# A minibinder against bacterial acyl carrier protein

The target is a bacterial acyl carrier protein, one of the small proteins that ferry acyl intermediates between enzymes. The site is largely helical, with exposed hydrophobic side chains bordered by mostly acidic ones.

Target sequence: MSNREKYDTVFMETFGIGSEDLNADLQYQSIRAWDSVGHMALVAALEETFDIMLEMDDVVDFGSYETGFDTLKKYGVTF

Starting binder, 79 residues: SRTLREFAEVLRAMPEDPEAALESEEGRRLAEFFARGPRARRLVERHVRYLEARGELEFAEVFRRNAEEVFEIVRRRRQ

Co-folded model of the target and the binder:
């Protein structure tokens, strides 16, 4: 799978959503599943998928589906 | 850091009956996060350090203790 496909799969599986929901409007608390617990589950899944360890400032600043592309690039994940 | 405080508050708010709390819909999602084992433990440790660095020493200690209790409950349920 490409890194983009892996990224999208993590969001869909973590939040129980479809690809049609993966857009700029997908943000922390924009859906019920993306609350504080969902956020930590998302981070853990991304770290596992890409074998990275996010700094806590990056965890805090990971506020949307689209923000995550730039965040993960900092850790060597290309899209 | 709203997401981190909200996650820590979920754990802080559980002390009276954590086993019963983990059977609710929100609690099952929390238990699922903790069932990730080592990955979840590392993320919790980074949370604690983040709180400590911000001077939230008592909150960090309550969070650590309650997180350890949830890890133990989840471990026992998997047997």
């Amino acid at each position: 799978m490409s890194n983009r496909e892996k990224y999208d799969t993590v969001f869909m599986e973590t939040f129980g959503i479809g690809s049609e929901d993966l857009n700029a409007d997908l943000q922390y608390q924009s859906i019920r599943a993306w609350d504080s617990v969902g956020h930590m589950a998302l981070v853990a899944a991304l770290e596992e998928t890409f074998d990275i360890m996010l700094e806590m400032d990056d965890v805090v600043d990971f506020g949307s589906y689209e923000t995550g592309f730039d965040t993960l690039k900092k850790y060597g994940v290309t899209f | 850091s709203r997401t981190l405080r909200e996650f820590a508050e979920v754990l802080r708010a559980m002390p009276e009956d954590p086993e019963a709390a983990l059977e609710s819909e929100e609690g099952r999602r929390l238990a699922e996060f903790f069932a990730r084992g080592p990955r979840a433990r590392r993320l919790v440790e980074r949370h604690v350090r983040y709180l400590e660095a911000r001077g939230e020493l008592e909150f960090a200690e309550v969070f650590r203790r309650n997180a350890e209790e949830v890890f133990e409950i989840v471990r026992r349920r998997r047997q």

None of these binders has been made or assayed, so every structure and binding effect here is a prediction.

Binder helix 1 lies against target Tyr28, Ser36, Val37, His39 and Met40. Helix 3 runs from the target's Arg32–Asp35 loop to its Glu48, and helix 4 continues past target Glu47 to Met56 and Val60. Each round mutates the reference, the best design so far, and is judged against it. Mutations are carried forward only when they produce a new reference.

## The surface around target Met40

Round 1 puts serine in place of Phe7 in helix 1 and asparagine in place of Arg39 in helix 4. The phenylalanine rests on target Ser36, Val37 and Met40, and the arginine lies along target Ala44, Glu47 and Glu48. The predicted effect is strongly negative, and the binder can no longer be placed reliably. Shorter side chains probably leave both patches uncovered, though the two costs cannot be separated.

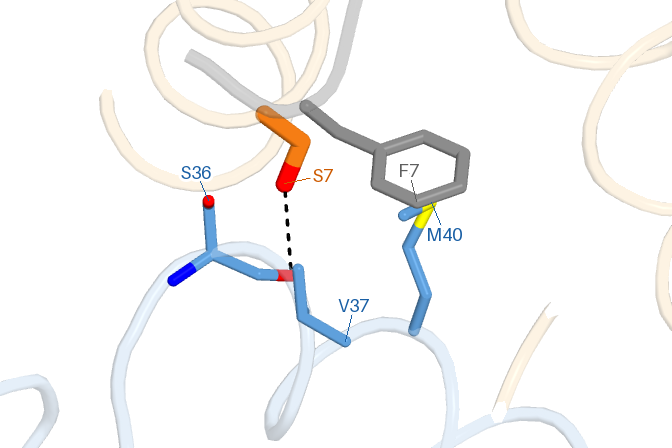
Serine in place of Phe7 beside target Ser36, Val37 and Met40, with the old side chain gray, the new one orange and target residues blue. Dashes in these pictures mark polar contacts in a single prediction; only those that persist from model to model count as bonds in the text.

Round 2 tries tryptophan in place of Phe7, over the same three target residues. Here too the predicted effect is large and negative, with no dependable binding mode. Tryptophan keeps the aromatic character, so the likely trouble is fitting its bulkier ring into a space suited to phenylalanine.

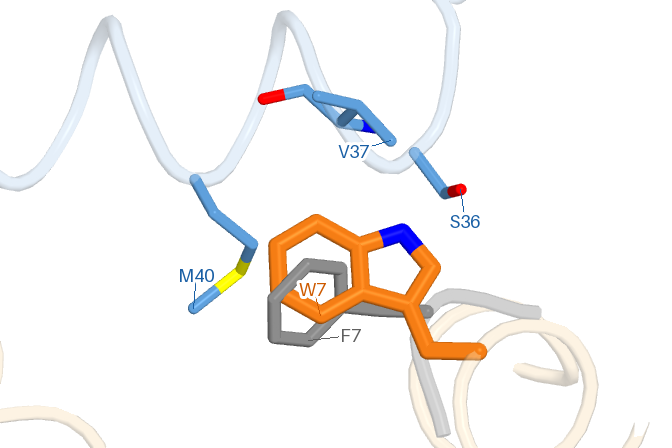
Tryptophan in place of Phe7, overlaid on the reference pose, with target Ser36, Val37 and Met40.

In round 3, arginine goes in place of Phe33, which meets target Met40 from helix 3. This has a strongly negative predicted effect. The binder docks differently, and Arg33 finds no lasting partner. A charged group is presumably costly to bury against methionine.

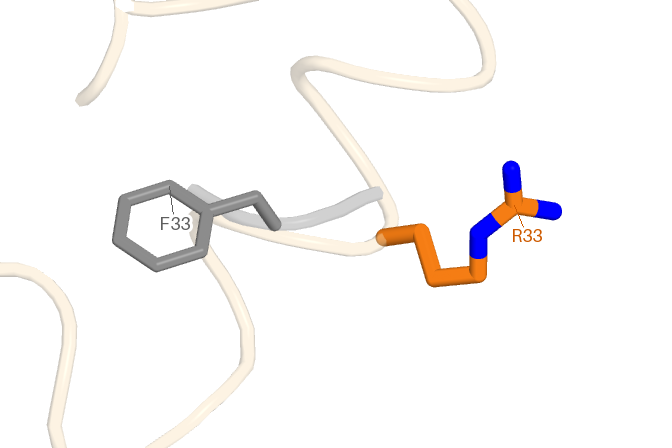
Arginine in place of Phe33, with the reference binder superposed on the variant's pose.

## The flanks of the site

Round 4 places glutamate in place of Arg29, a helix 3 residue that forms a salt bridge with target Asp35 and a hydrogen bond to the backbone of target Ala33. The predicted effect is sharply negative. The binder shifts, leaving Glu29 without a stable contact. Glutamate cannot donate that hydrogen bond and probably repels the aspartate.

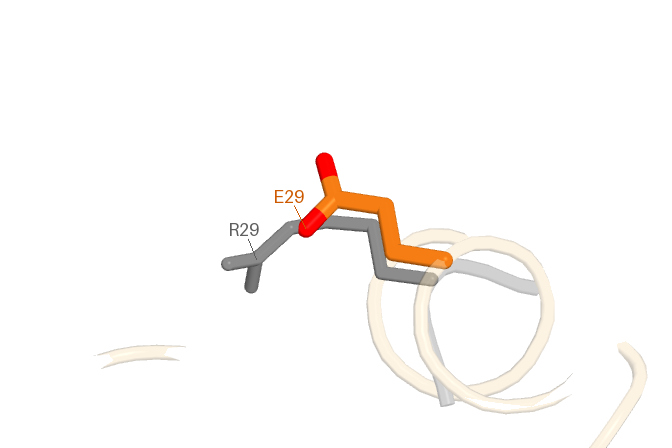
Glutamate in place of Arg29, with the reference binder superposed on the variant's pose.

Across the site, round 5 has lysine in place of Tyr50, whose ring on helix 4 covers target Met56 and Val60. A large negative effect is predicted, and no convincing arrangement of the complex emerges. A flexible, charged chain seems a poor substitute for a broad ring on these nonpolar residues.

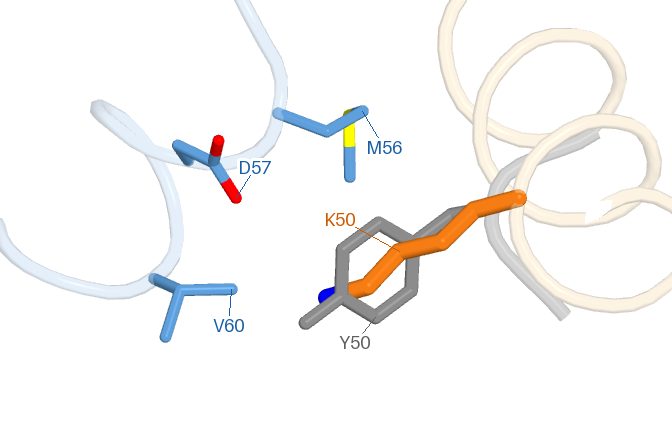
Lysine in place of Tyr50, overlaid on the reference pose, with target Met56, Asp57 and Val60.

Round 6 puts alanine in place of Arg36, which reaches from helix 3 over target Ala44 and Ala45 to pair with target Glu48. The predicted effect is negative. Ala36 makes no persistent contact, although binder Arg39 takes up a salt bridge with target Glu48 and binder Phe33 reaches target Ala41. These adjustments apparently repay only part of the loss.

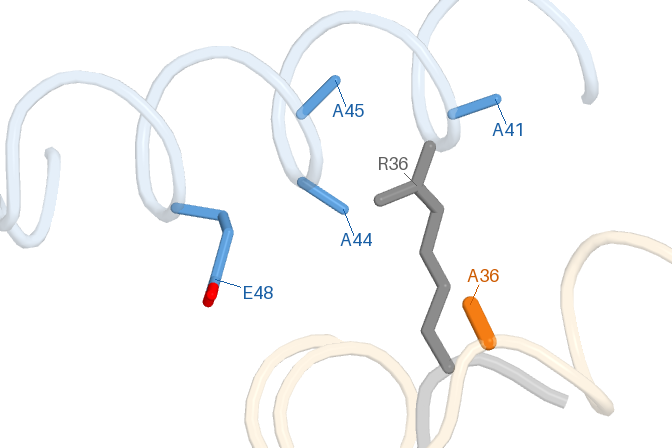
Alanine in place of Arg36, with target Ala41, Ala44, Ala45 and Glu48.

Round 7 introduces tyrosine in place of Glu25, the helix 3 salt-bridge partner of target Arg32. Its predicted effect is negative. The tyrosine lies against that same arginine, which suggests that the opposite charge is worth more here than packing alone.

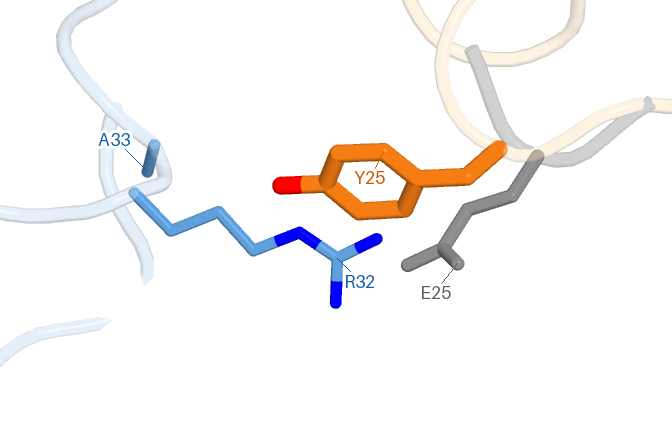
Tyrosine in place of Glu25, with target Arg32 and Ala33.

Round 8 returns to the link with target Ala33 and Asp35, using phenylalanine in place of Arg29. The effect is predicted to be strongly negative, and the binder's placement becomes uncertain. The ring can supply neither of arginine's polar interactions, and its rigid bulk may also fit badly beside the loop.

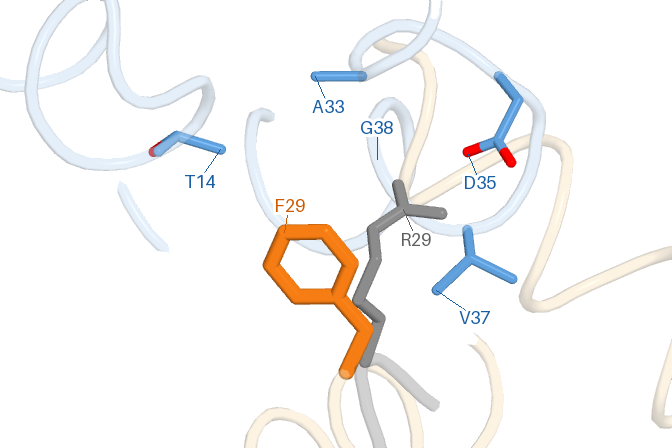
Phenylalanine in place of Arg29, overlaid on the reference pose, with target Ala33, Asp35 and Val37.

In round 9, aspartate stands in place of Arg36, the residue spanning target Ala44, Ala45 and Glu48. The predicted effect is negative and large, and there is no trustworthy pose to inspect. Since alanine costs less, the added penalty plausibly comes from bringing an acid near target Glu48.

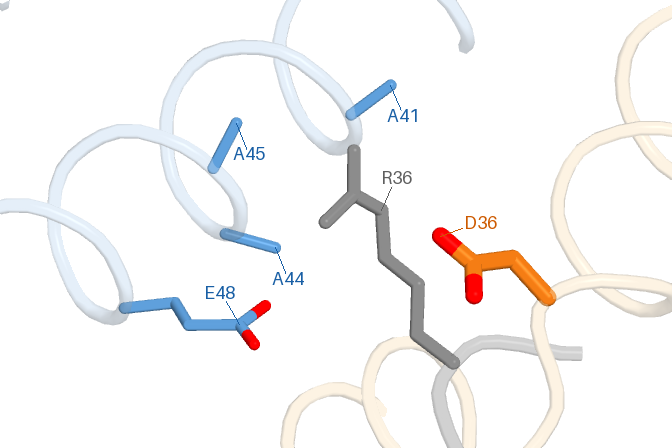
Aspartate in place of Arg36, with target Ala41, Ala44, Ala45 and Glu48.

## The target's Tyr28 loop and the adjoining helix

Round 10 combines lysine in place of Arg2 with valine in place of Glu6. These helix 1 residues hydrogen-bond to target Gln29 and Tyr28, respectively. Together the mutations have a negative predicted effect. Lys2 has no regular partner, and Val6 only grazes target Ser36. Binder Thr3 also loses target His39, and binder Leu4 loses target Met40 and Met56, while binder Arg29 gains target Val37. The original hydrogen bonds may help seat helix 1, but neither is tested alone.

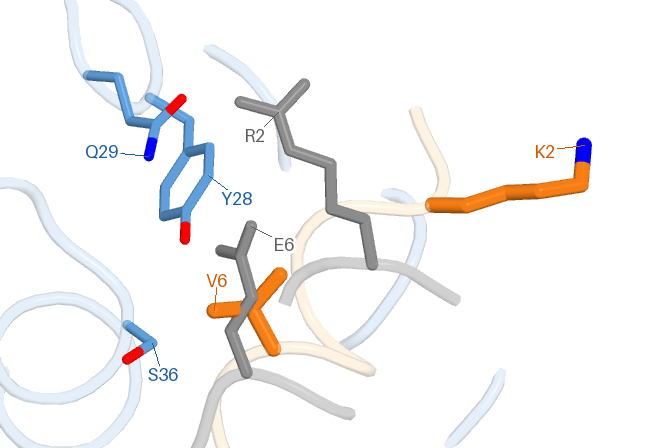
Lysine in place of Arg2 and valine in place of Glu6, with target Tyr28, Gln29 and Ser36.

Round 11 tries isoleucine in place of Phe33, against target Met40. The predicted effect is negative. Ile33 keeps that contact and adds target Ala41. Binder Arg29 and Arg39 pick up target Val37 and the Ile52 backbone, respectively, while binder Leu4 leaves target Met40 and binder Arg36 leaves target Ala44. This exchange does not clearly explain the result, although a hydrophobic replacement costs less than arginine does.

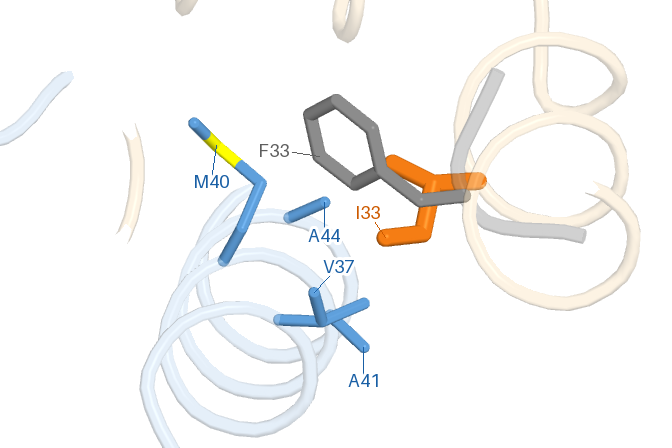
Isoleucine in place of Phe33, with target Val37, Met40, Ala41 and Ala44.

Round 12 pairs isoleucine in place of Arg36 with lysine in place of Arg39. Between them, the arginines cover target Ala44, Ala45, Glu47 and Glu48. The pair's predicted effect comes out negative. Ile36 just brushes target Ala44, and Lys39 touches target Glu48 without a salt bridge. Losing that ion pair is a likely cause, though either mutation could contribute.

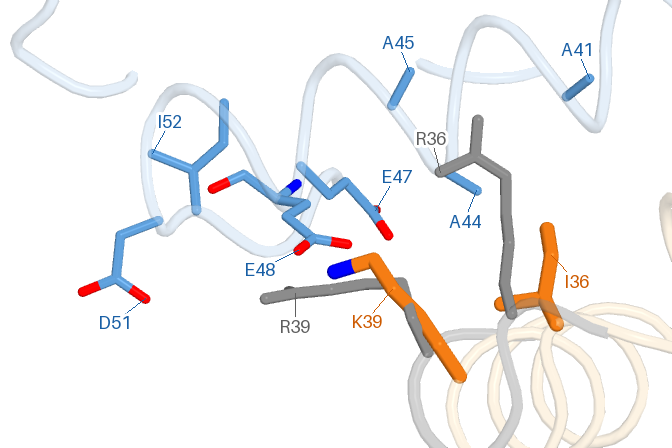
Isoleucine in place of Arg36 and lysine in place of Arg39, with target Ala44, Ala45, Glu47 and Glu48.

Round 13 puts valine in place of Thr3, which sits against target Tyr28 and His39 near the start of helix 1. The predicted effect is strongly positive, and this variant becomes the reference. Val3 keeps both contacts and adds target Ser36. Valine has nearly threonine's shape, with a methyl where the hydroxyl was, so it probably fills the same niche without the cost of stripping water from a polar group.

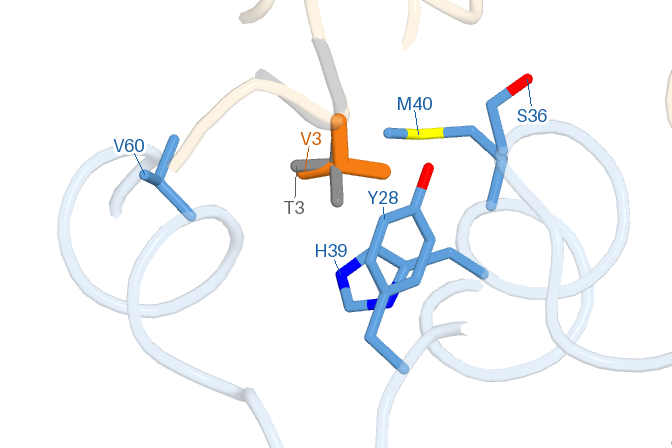
Valine in place of Thr3, with target Tyr28, Ser36, His39, Met40 and Val60.

## The acidic rim and neighboring side chains

With Val3 retained, round 14 introduces glutamate in place of Arg29 and aspartate in place of Arg36, the partners of target Asp35 and Glu48. A strongly negative effect is predicted. The binder adopts another pose, in which neither acid holds a contact. As with the single reversals, lost salt bridges and repulsion are the likely causes.

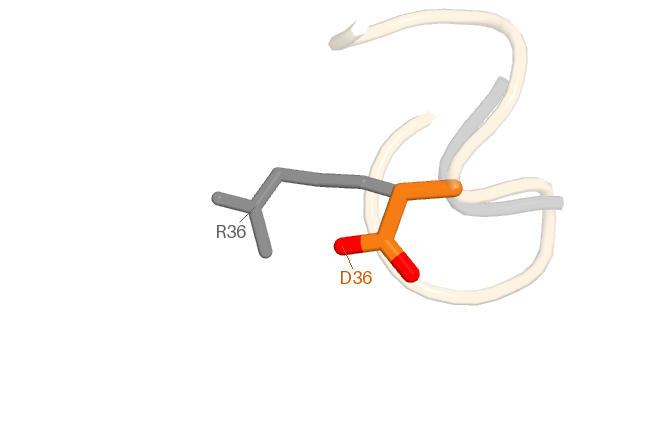
Aspartate in place of Arg36, with the reference binder superposed on the variant's pose.

Round 15 has methionine in place of Val10, a helix 1 residue touching target Val37. The predicted effect is negative. Met10 touches the same residue, so the contacts offer no explanation; perhaps the longer chain gives up flexibility without gaining a partner.

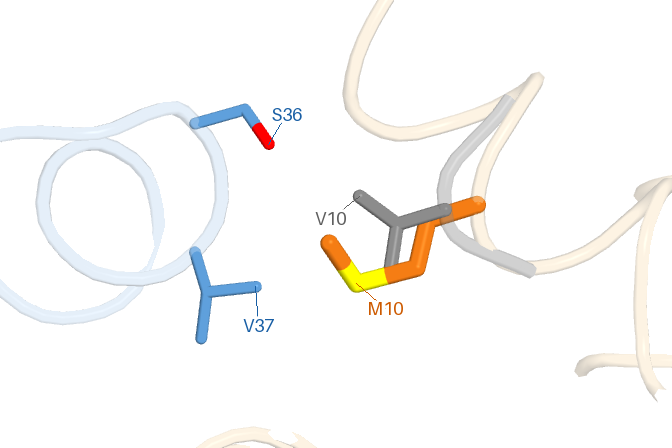
Methionine in place of Val10, with target Ser36 and Val37.

Round 16 combines serine in place of Arg42, which skims target Met53 from helix 4, with aspartate in place of Asn66, a helix 5 residue with no consistent target contact. The predicted effect is positive, and both mutations join Val3 in the reference. Ser42 still only skims the methionine, and Asp66 remains unengaged.

The differences lie elsewhere. Binder Arg39 gains a salt bridge to target Glu47 and a hydrogen bond to the backbone of target Ile52. Against that, binder Glu26 approaches the like-charged target Asp35, and binder Leu4 loses target Met40. Removing a neighboring arginine may let Arg39 settle better, but neither mutation can be credited alone.

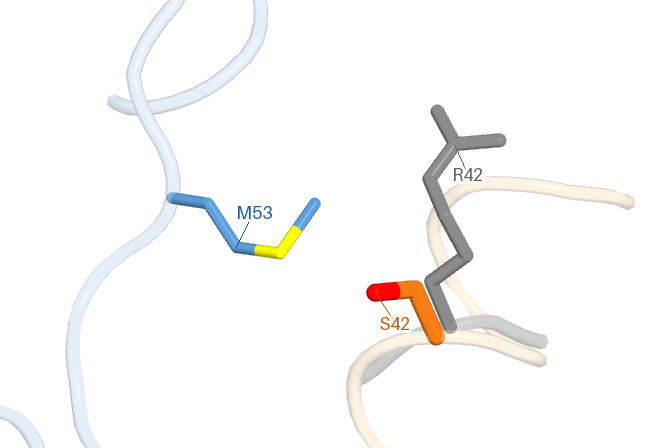
Serine in place of Arg42, with target Met53.

Round 17 puts aspartate in place of Arg36 and glycine in place of Arg39. Both arginines meet target Ala44 and Glu48, and Arg39 also holds target Glu47 and Ile52. The predicted effect is heavily negative. Asp36 scarcely reaches target Ala44 and Gly39 has no firm contact, though binder His47 now meets target Met56. The loss of both salt bridges probably matters, and glycine may also loosen helix 4.

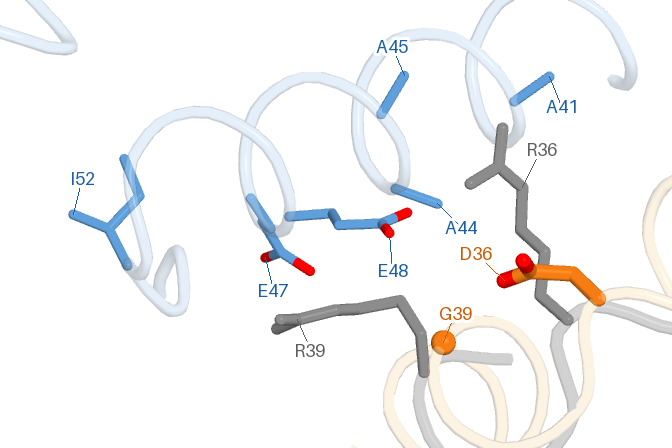
Aspartate in place of Arg36 and glycine in place of Arg39, with target Ala44, Glu47, Glu48 and Ile52.

Round 18 tries isoleucine in place of Arg29, still bonded to target Ala33 and Asp35. The mutation has a negative predicted effect. Ile29 leans on target Val37 instead. Among other shifts, binder Arg39 trades its salt bridge with target Glu47 for one with target Asp51, and binder Glu6 loses a hydrogen bond to target Gln29. Nonpolar packing apparently cannot replace arginine's polar hold on the loop.

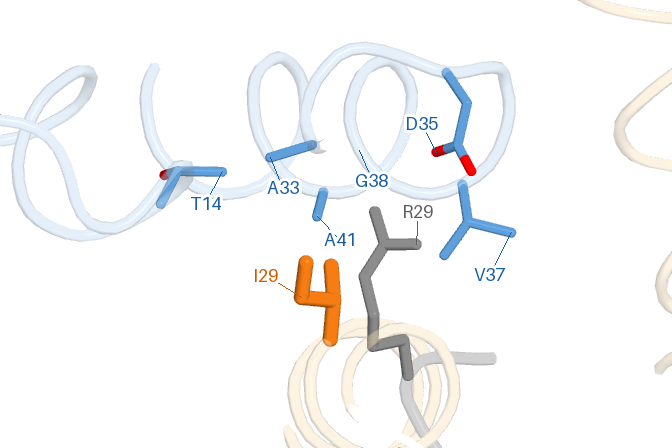
Isoleucine in place of Arg29, with target Ala33, Asp35 and Val37.

## The interface as a whole

The best design comes from round 16, with valine in place of Thr3, serine in place of Arg42 and aspartate in place of Asn66. Relative to the start, their combined predicted effect is strongly positive, and the interface is modelled with confidence.

Final binder: SRVLREFAEVLRAMPEDPEAALESEEGRRLAEFFARGPRARSLVERHVRYLEARGELEFAEVFRRDAEEVFEIVRRRRQ

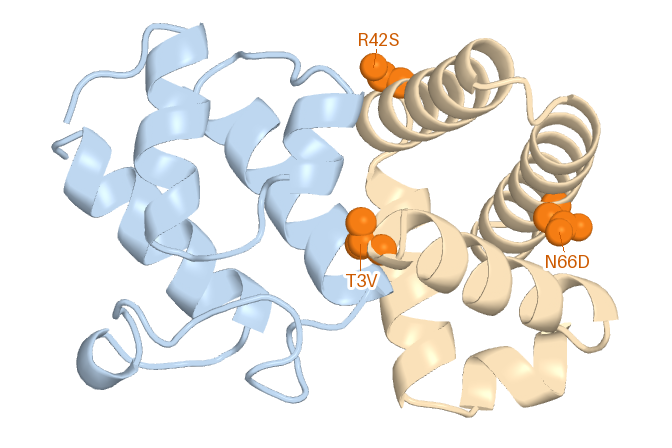
The final complex, with the target pale blue, the binder pale orange and the side chains that differ from the start as orange spheres.

The predictions favor a closely fitted nonpolar center. On the binder, that means Phe7 and Phe33 around target Met40, Tyr50 over target Met56, compact Val10 beside target Val37, and Val3 against target Tyr28, Ser36 and His39, the only gain traced to a single mutation. Binder Leu4, Leu43 and Arg46 also line the interface, but their alternatives are untested.

Around that center, the predictions favor complementary charges: binder Arg29 for target Asp35, binder Arg36 and Arg39 for target Glu48 and Glu47, and binder Glu25 for target Arg32. The case for Arg39, like that for the polar Arg2 and Glu6, rests on paired mutations. The changes to avoid most are acids facing the acidic rim, charged residues where the binder's aromatic rings pack, a ring at binder position 29 and a larger one at position 7.